# Sequence changes in a minibinder against a bacterial acetyltransferase

The binder covers an exposed strand edge and the neighbouring helices of bacterial ribosomal-protein-alanine acetyltransferase. It has 66 residues, and its second strand pairs with that edge while its two helices lie alongside. Nothing here is measured in a lab: structures and outcomes alike are computed predictions.

Target sequence: MEQRHNNRSFKKVIEKLKNDNIKYITATHDINNIASGEVMKKIGMHYKYSYEELWQPKNILVTFRMYQLNLDDNKSRVYDVYLNKYKKHFIEKI

Starting binder: MPEETVEIRHGGITLILHFNTEPVTPEVRARRRAIFEQLEAELRREGASPDELDILIALLYRVLRR

In silico complex, binder last:
Amino acid sequence: MEQRHNNRSFKKVIEKLKNDNIKYITATHDINNIASGEVMKKIGMHYKYSYEELWQPKNILVTFRMYQLNLDDNKSRVYDVYLNKYKKHFIEKI
Amino acid sequence: MPEETVEIRHGGITLILHFNTEPVTPEVRARRRAIFEQLEAELRREGASPDELDILIALLYRVLRR
């Protein structure tokens, strides 16, 4: 019971949100936070790309994964803001 | 005007909802409240984890303030 994921309930939430003017959902997580990626997959989101961000002041390079779920008729849309903002981005085989 | 967004940060996740630019009316807010209340009750009945409930509650809070 402790780590059980209820993806059917999250899918019900998402379906109701389609009728409430929400076009799509994006989510990002630090690549080292594996649990966050599992949550995103369980709620029906799809991995799109990764990017690197340099965190200050420690000058630490962090890799993020971007997931997306399109709720409207534009099923091929990909949120490109991070691709335009961050120089290094790539596709992981996950 | 570009799309409207609501950002939610929880447990190392940044989640962004992307809305149509249509105005949010009192009727839309009331419908959202009823939907989230119903879904919260359903999730609790189905044994949703604390993390799943926290994400839903954050969504409700952000959506209802609009």
């Amino acid at each position: 019971m402790e780590q059980r994921h209820n993806n059917r309930s999250f899918k019900k939430v998402i379906e109701k949100l389609k009728n409430d003017n929400i076009k799509y959902i994006t989510a990002t997580h630090d690549i080292n936070n594996i649990a966050s990626g599992e949550v995103m997959k369980k709620i029906g989101m799809h991995y799109k790309y990764s990017y690197e961000e340099l965190w200050q002041p420690k000058n630490i390079l962090v890799t993020f994964r971007m997931y997306q779920l399109n709720l409207d008729d534009n099923k091929s849309r990909v949120y490109d803001v991070y691709l335009n903002k961050y120089k290094k981005h790539f596709i992981e085989k996950i | 005007m570009p799309e409207e967004t609501v950002e939610i940060r929880h447990g190392g996740i940044t989640l962004i909802l992307h809305f149509n630019t249509e105005p949010v009316t009192p009727e839309v807010r009331a419908r959202r409240r009823a939907i989230f209340e119903q879904l919260e009750a359903e999730l609790r009945r189905e044994g949703a984890s604390p993390d799943e409930l926290d994400i839903l509650i954050a969504l409700l809070y952000r959506v209802l303030r609009r």

Each variant is compared with the parent sequence, the best design up to that point, and its changes carry forward only where stated. Residues belong to the binder unless marked as the target's.

## S49P

S49 sits in a loop, with no lasting hold on the target. With proline there, predicted binding is probably indistinguishable from that of the parent sequence. P49 only grazes target N6, which suggests the position matters little.

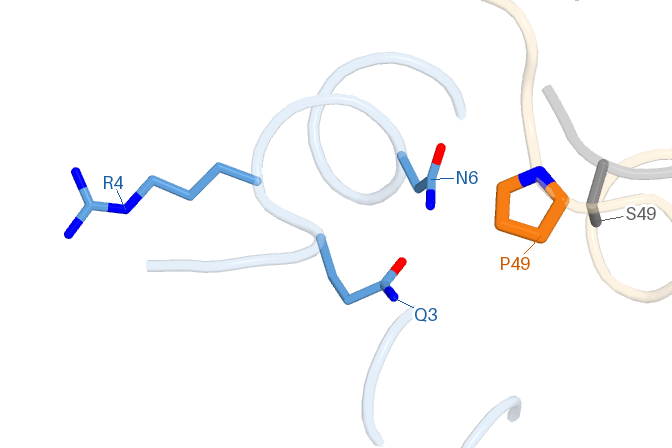
S49P near target Q3, R4 and N6, with the old side chain gray, the new one orange and target residues blue. Throughout, dashed lines are the polar contacts of just the one model drawn; a bond that most other predictions lack is treated as absent in the text.

## I13M/L15M/L17F/L59I

Along the pairing strand, I13 rests on target S36 and M40, L15 on target I25 and A27, and L17 on target I25. L59, in the second helix, makes no regular contact. This variant is predicted to bind far more tightly and becomes the parent sequence.

M13 keeps the same partners, M15 keeps target A27, and F17 reaches target L17 as well as I25. I59 stays unengaged, while V63 now meets target L17. Flexible methionines and a larger ring may fill this nonpolar surface better, though no single change can take the credit.

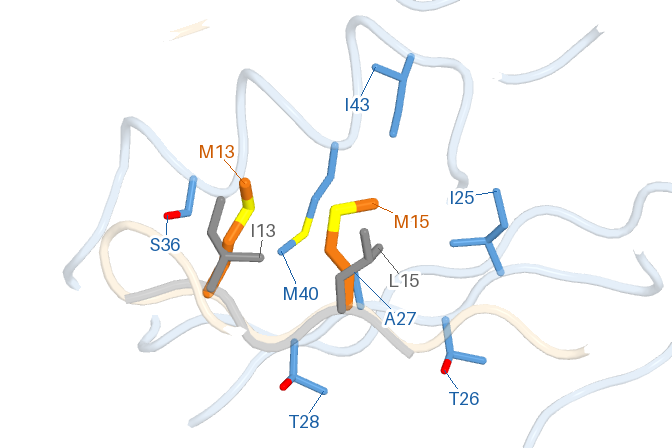
I13M and L15M with target I25, A27, S36, M40 and I43.

## M13R/L39Y/S49N/E52L

M13 lies against target S36 and M40, and L39, in the first helix, against target K12, V13 and K16. S49 brushes target N6, to which E52 hydrogen-bonds. Together, the changes make modelled binding far worse. No reliable placement of the binder emerges, so contacts cannot explain why, although burying arginine's charge is a plausible cost.

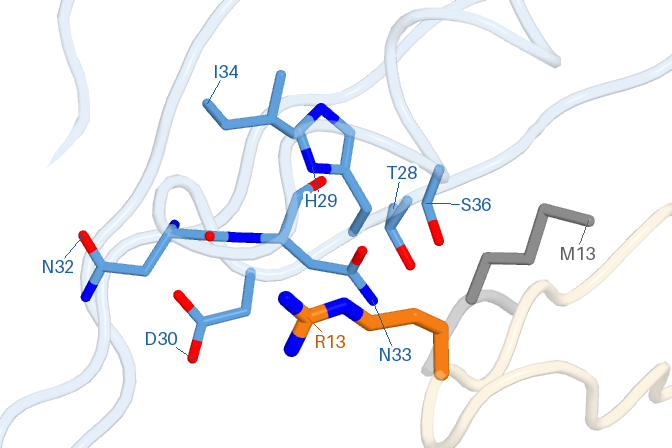
M13R, superimposed on the parent's pose, near target H29, D30, N33 and S36.

## V63A

V63, in the second helix, touches target L17. V63A is expected to weaken binding. Alanine loses the contact, the binder shifts, and F17 also leaves target L17. Valine's bulk probably helps seat this nonpolar cluster.

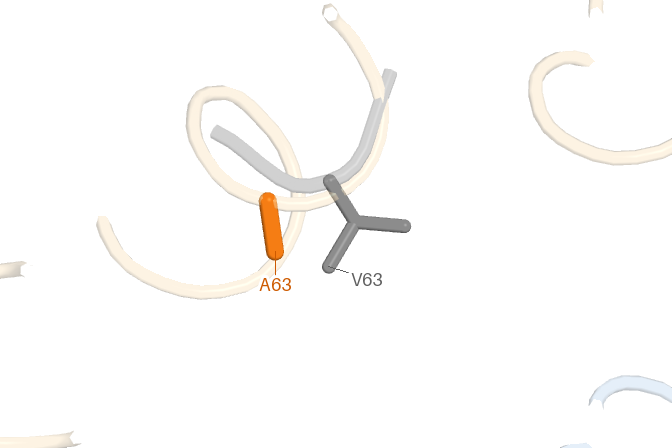
V63A, with the old binder superimposed on the new pose.

## R66K

The terminal R66 forms a salt bridge with target D20 and hydrogen-bonds to its backbone. Were the binder to take lysine here, the predicted result would be a large loss of binding. K66 finds no stable partner, and the R31 salt bridge to target D20 also goes. Positive charge alone seems unable to replace arginine's reach and forked hydrogen-bonding group.

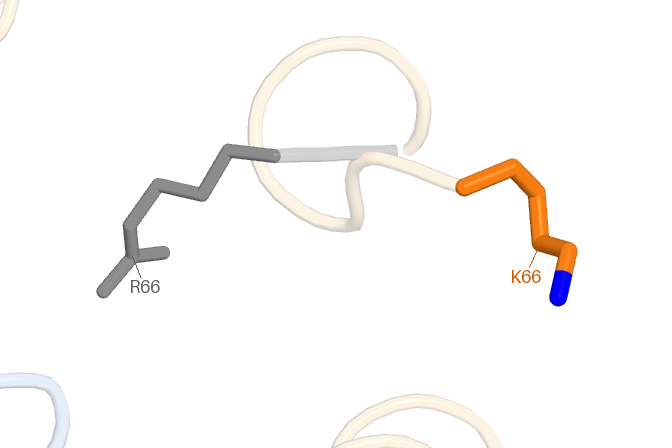
R66K, with the old binder overlaid on the new pose.

## R66Y

Tyrosine now replaces the same arginine that grips target D20. The modelled complex is probably far looser than with the parent sequence. Y66 does not settle on the target, and F17 trades target L17 for target I22. As with lysine, losing the link to target D20 is the likely cost.

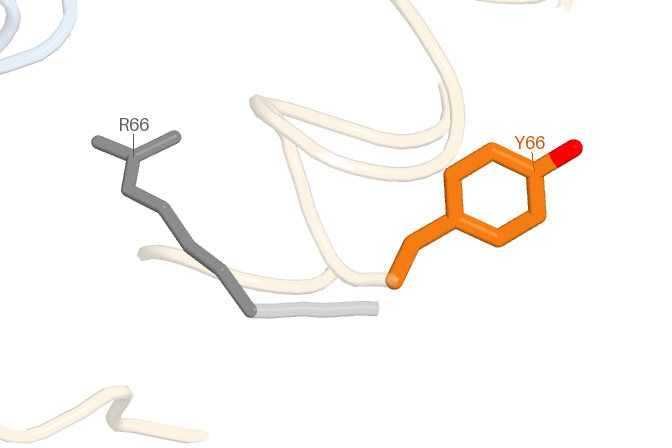
R66Y, with the old binder placed on the new pose.

## F19K

F19, late in the pairing strand, leans on target I22. With lysine here, the binder is predicted to bind more tightly, and the change is kept.

K19 still touches target I22, presumably through its carbon chain. R32 gains backbone hydrogen bonds with target K16 and D20, and E22 no longer sits near the like-charged target D20. These gains may outweigh losing the R31 salt bridge to target D20 and the V63 contact with target L17.

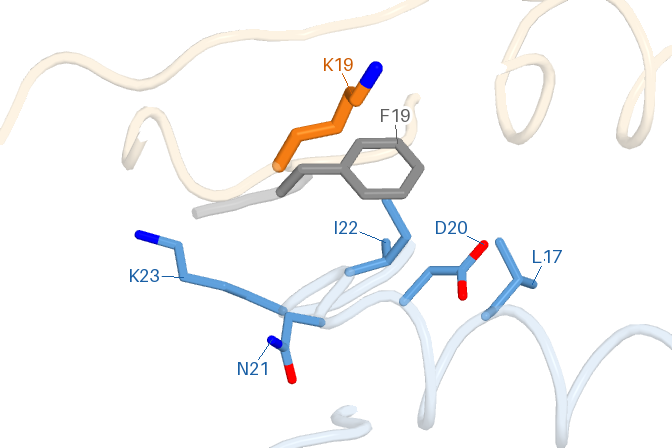
F19K beside target L17, D20, N21, I22 and K23.

## S49P/I55L

S49 has no regular partner, while I55, in the second helix, contacts target V39. The pair makes computed binding better, and both changes enter the parent sequence. P49 stays free, and L55 lies against target F10, which leucine's shape may suit. S49P alone makes little difference in the starting design, so I55L is the likelier cause, though it is not tested alone.

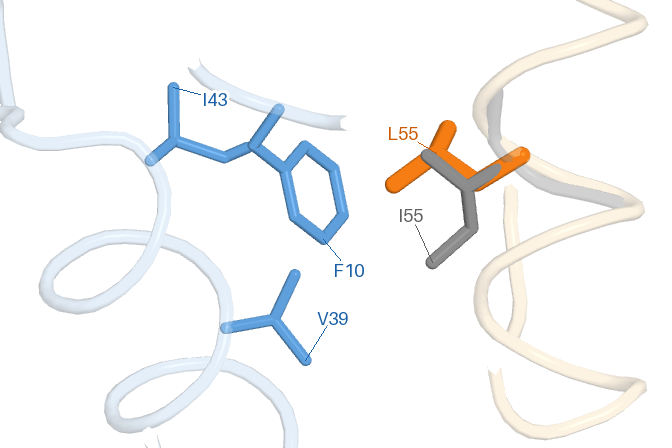
I55L with target F10, V39 and I43.

## T14Y/E46Y/L55M/L56M

T14 pairs through its backbone with target T28. E46 hydrogen-bonds to target S9 and forms a salt bridge with target K12. L55 touches target F10, and L56 target S9, F10 and V13. These changes are expected to weaken binding.

The backbone pairing survives and the methionines keep the leucines' partners, but Y46 exchanges its polar bonds for contact with target R8. That exchange may contribute to the loss.

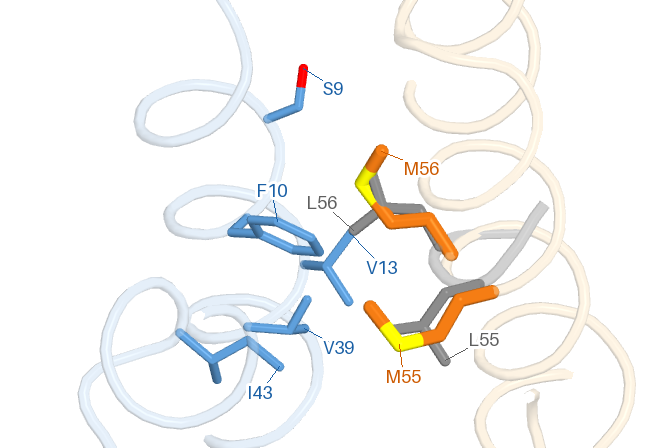
L56M and L55M with target S9, F10, V13, V39 and I43.

## M13Q/T14P

M13 now covers target S36, V39 and M40, and T14 pairs with target T28. Adopting both changes would bring a large predicted loss of binding. Q13 leaves target V39 and M40 for target H29, D30 and N33. P14 keeps a backbone bond to target T28, but proline has no amide hydrogen to donate. Lost nonpolar packing, a strained strand or both could be responsible.

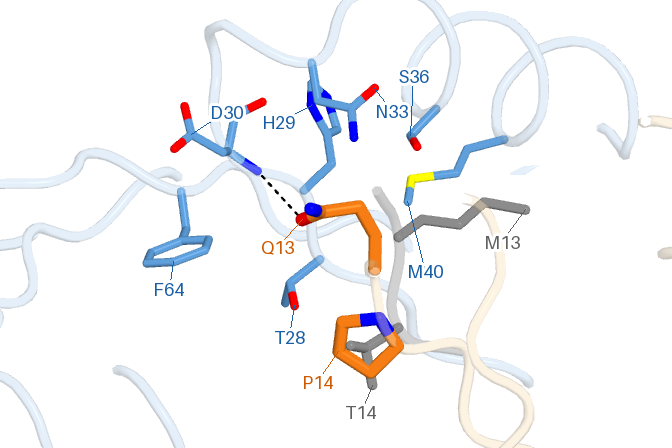
M13Q and T14P near target T28, H29, D30, N33, S36 and M40.

## I16F/F36L/L43Y/L64I

I16 pairs with the backbone of target T26, and F36 skims target K16. L43 contacts target S9 and V13, and L64 spans target K16, L17 and D20. Predicted binding is probably much looser than for the parent sequence.

F16 and Y43 retain those contacts, but L36 disengages, I64 misses target D20, and R32 loses its backbone bonds with target K16 and D20. The fit around that end of the target helix may suffer.

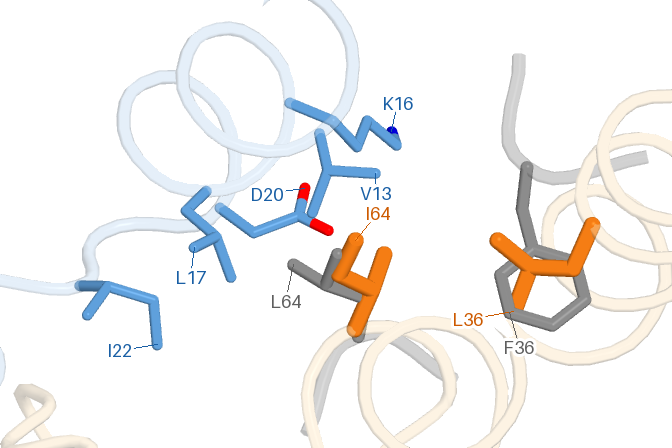
L64I and F36L with target V13, K16, L17, D20 and I22.

## M13V/M15L/F17L/K19F

M13 meets target S36, V39 and M40, and M15 target A27 and I43. F17 rests on target L17 and I25, and K19 on target I22. The variant is modelled to bind far more loosely.

V13 loses target V39, L15 swaps target I43 for I25, and binder L17 keeps only target I25. F19 stays on target I22. The shorter side chains probably underfill the interface, though undoing F19K may also count.

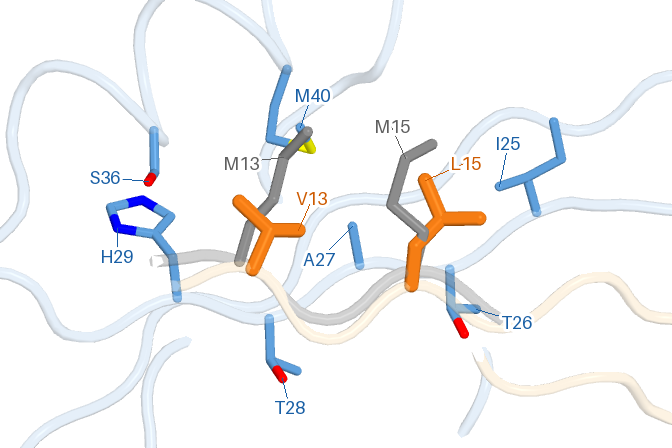
M13V and M15L with target I25, A27, S36 and M40.

## I16F/E42P/L43A/P49W

I16 pairs with target T26, E42 forms a salt bridge with target K12, L43 touches target S9 and V13, and P49 is free. This set makes predicted binding much worse. F16 preserves the pairing, but P42, A43 and W49 have no lasting contacts. Proline may distort the first helix just where alanine removes packing.

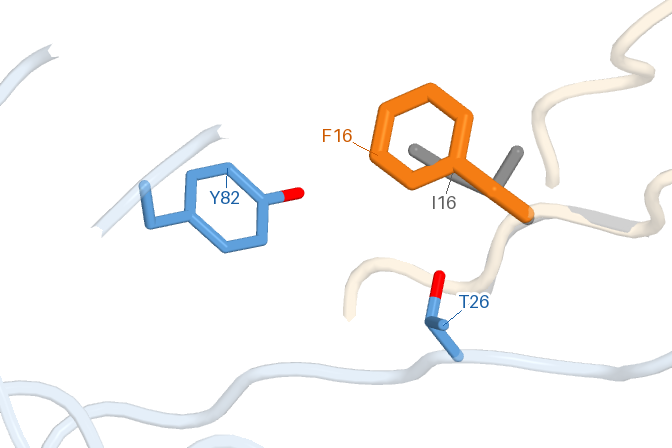
I16F beside target T26 and Y82.

## M15H/E46D

M15 sits on target A27 and I43, while E46 bonds with target S9 and K12. The pair is expected to weaken binding greatly. The binder's position becomes too uncertain to read contacts from. Histidine may be too polar for its site, and aspartate may be too short to reach glutamate's partners.

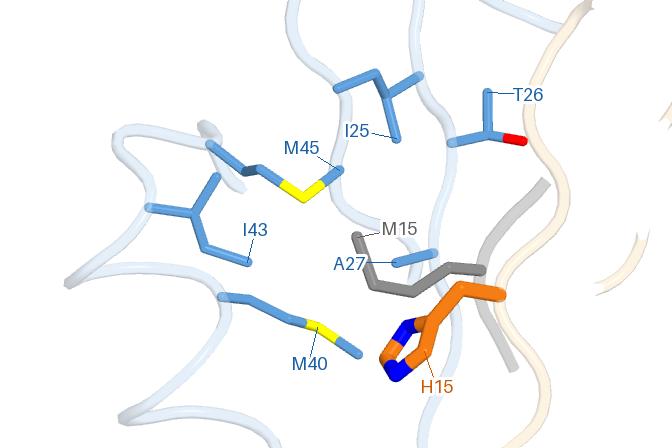
M15H, superimposed on the parent's pose, near target I25, A27, M40, I43 and M45.

## F17Y/L55M

F17 lies against target L17 and I25, and L55 against target F10. The computed complex is probably far looser than with the parent sequence.

Both new residues keep those partners, so local contacts do not explain the drop. Elsewhere, R32 loses its backbone bonds with target K16 and D20. Burying tyrosine's hydroxyl could be costly, but L55M also appears in an earlier weakened variant and may contribute.

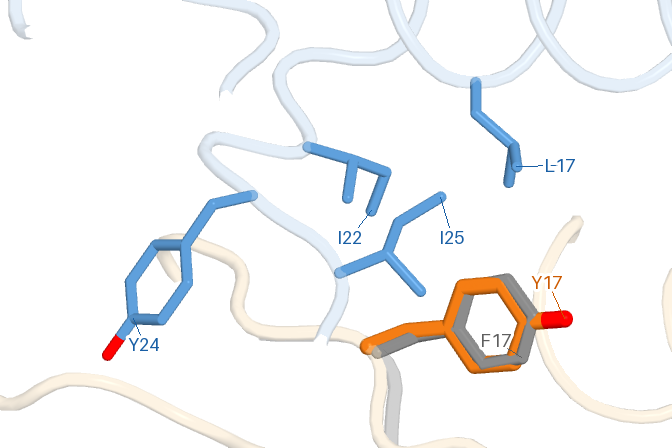
F17Y with target L17, I22, Y24 and I25.

## N20R/P49I/V63T/L64M

N20 touches target N21, P49 is unengaged, V63 now meets target I22, and L64 covers target K16, L17 and D20. With these changes, the binder is predicted to bind more loosely.

R20 hydrogen-bonds to the backbone of target D20, I49 reaches target N6, T63 moves to target L17, and M64 keeps leucine's partners. The new contacts may not repay a polar threonine in the nonpolar cluster or the loss of R32's backbone bonds.

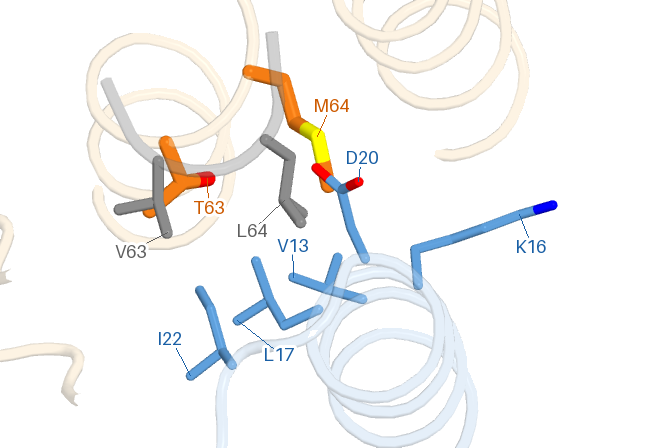
L64M and V63T with target V13, K16, L17, D20 and I22.

## H18F/K19P/E52D/L64N

H18 pairs with the backbone of target K23 and Y24 and also hydrogen-bonds to target Y24 and T26. K19 touches target I22, E52 target F10 and K42, and L64 target K16, L17 and D20. The combination makes modelled binding worse.

F18 keeps the backbone pairing but loses the other hydrogen bonds. P19 and N64 make only glancing contact, while D52 preserves a salt bridge with target K42. The cost is probably spread across several positions.

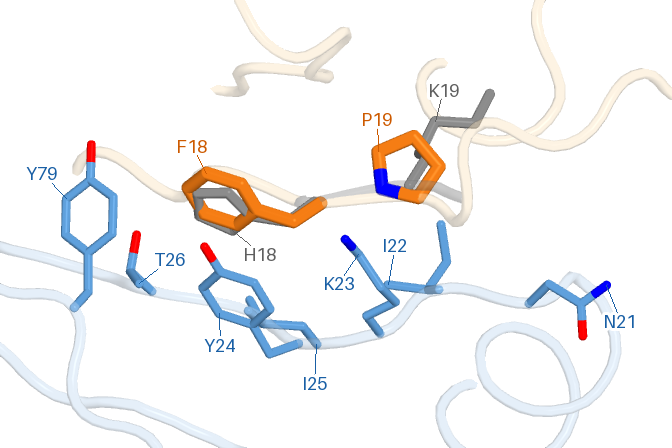
H18F and K19P with target I22, K23, Y24, T26 and Y79.

## E3Q/K19E

E3, on the first strand, forms a salt bridge with target K23 and hydrogen-bonds to target Y24. K19 rests on target I22. Were the binder to take both changes, a large loss of binding would be expected. Q3 only brushes target K23, while E19 still touches target I22. The missing salt bridge and a new negative charge near target D20 are both plausible causes.

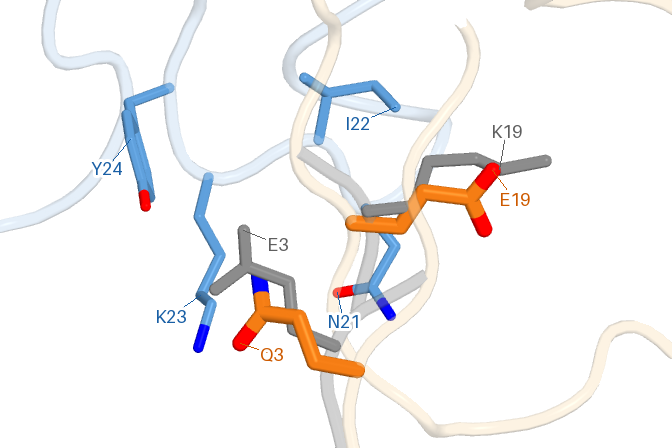
E3Q and K19E with target N21, I22, K23 and Y24.

## I13M/L15M/L17F/F19K/S49P/I55L/L59I

The best design overall carries these changes. It is predicted to bind far better than the starting binder, with a confidently modelled interface.

Final binder: MPEETVEIRHGGMTMIFHKNTEPVTPEVRARRRAIFEQLEAELRREGAPPDELDLLIAILYRVLRR

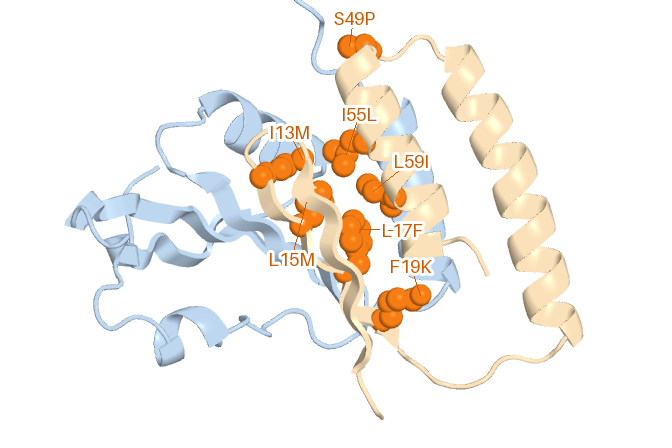
The whole final complex, with the target pale blue, the binder pale orange and side chains that differ from the start as orange spheres.

## What this target wants

The predictions favor a regular strand whose backbone pairs with target K23, Y24, T26 and T28 through binder positions 14, 16 and 18, with H18 adding side-chain hydrogen bonds. Between these, long or aromatic nonpolar side chains are favored as a group: M13, M15 and F17 cover the patch running from target M40 to target L17. At position 19, lysine is preferred to phenylalanine.

From the helices, aliphatic L39, L43, L55, L56, I59, V63 and L64 cover target F10, V13, L17 and I22. Complementary charges line the rim: E3 with target K23, R32 with target D20, E42 and E46 with target K12, and E52 with target K42. Arginine at 66 is strongly favored over lysine or tyrosine where tested, although it is not among the final design's regular contacts.

The predictions argue against shrinking V63. From combined changes, and so with less certainty, they also disfavor polar or shorter side chains at 13, 15 and 17, proline within the pairing strand or first helix, and removing or reversing the rim charges.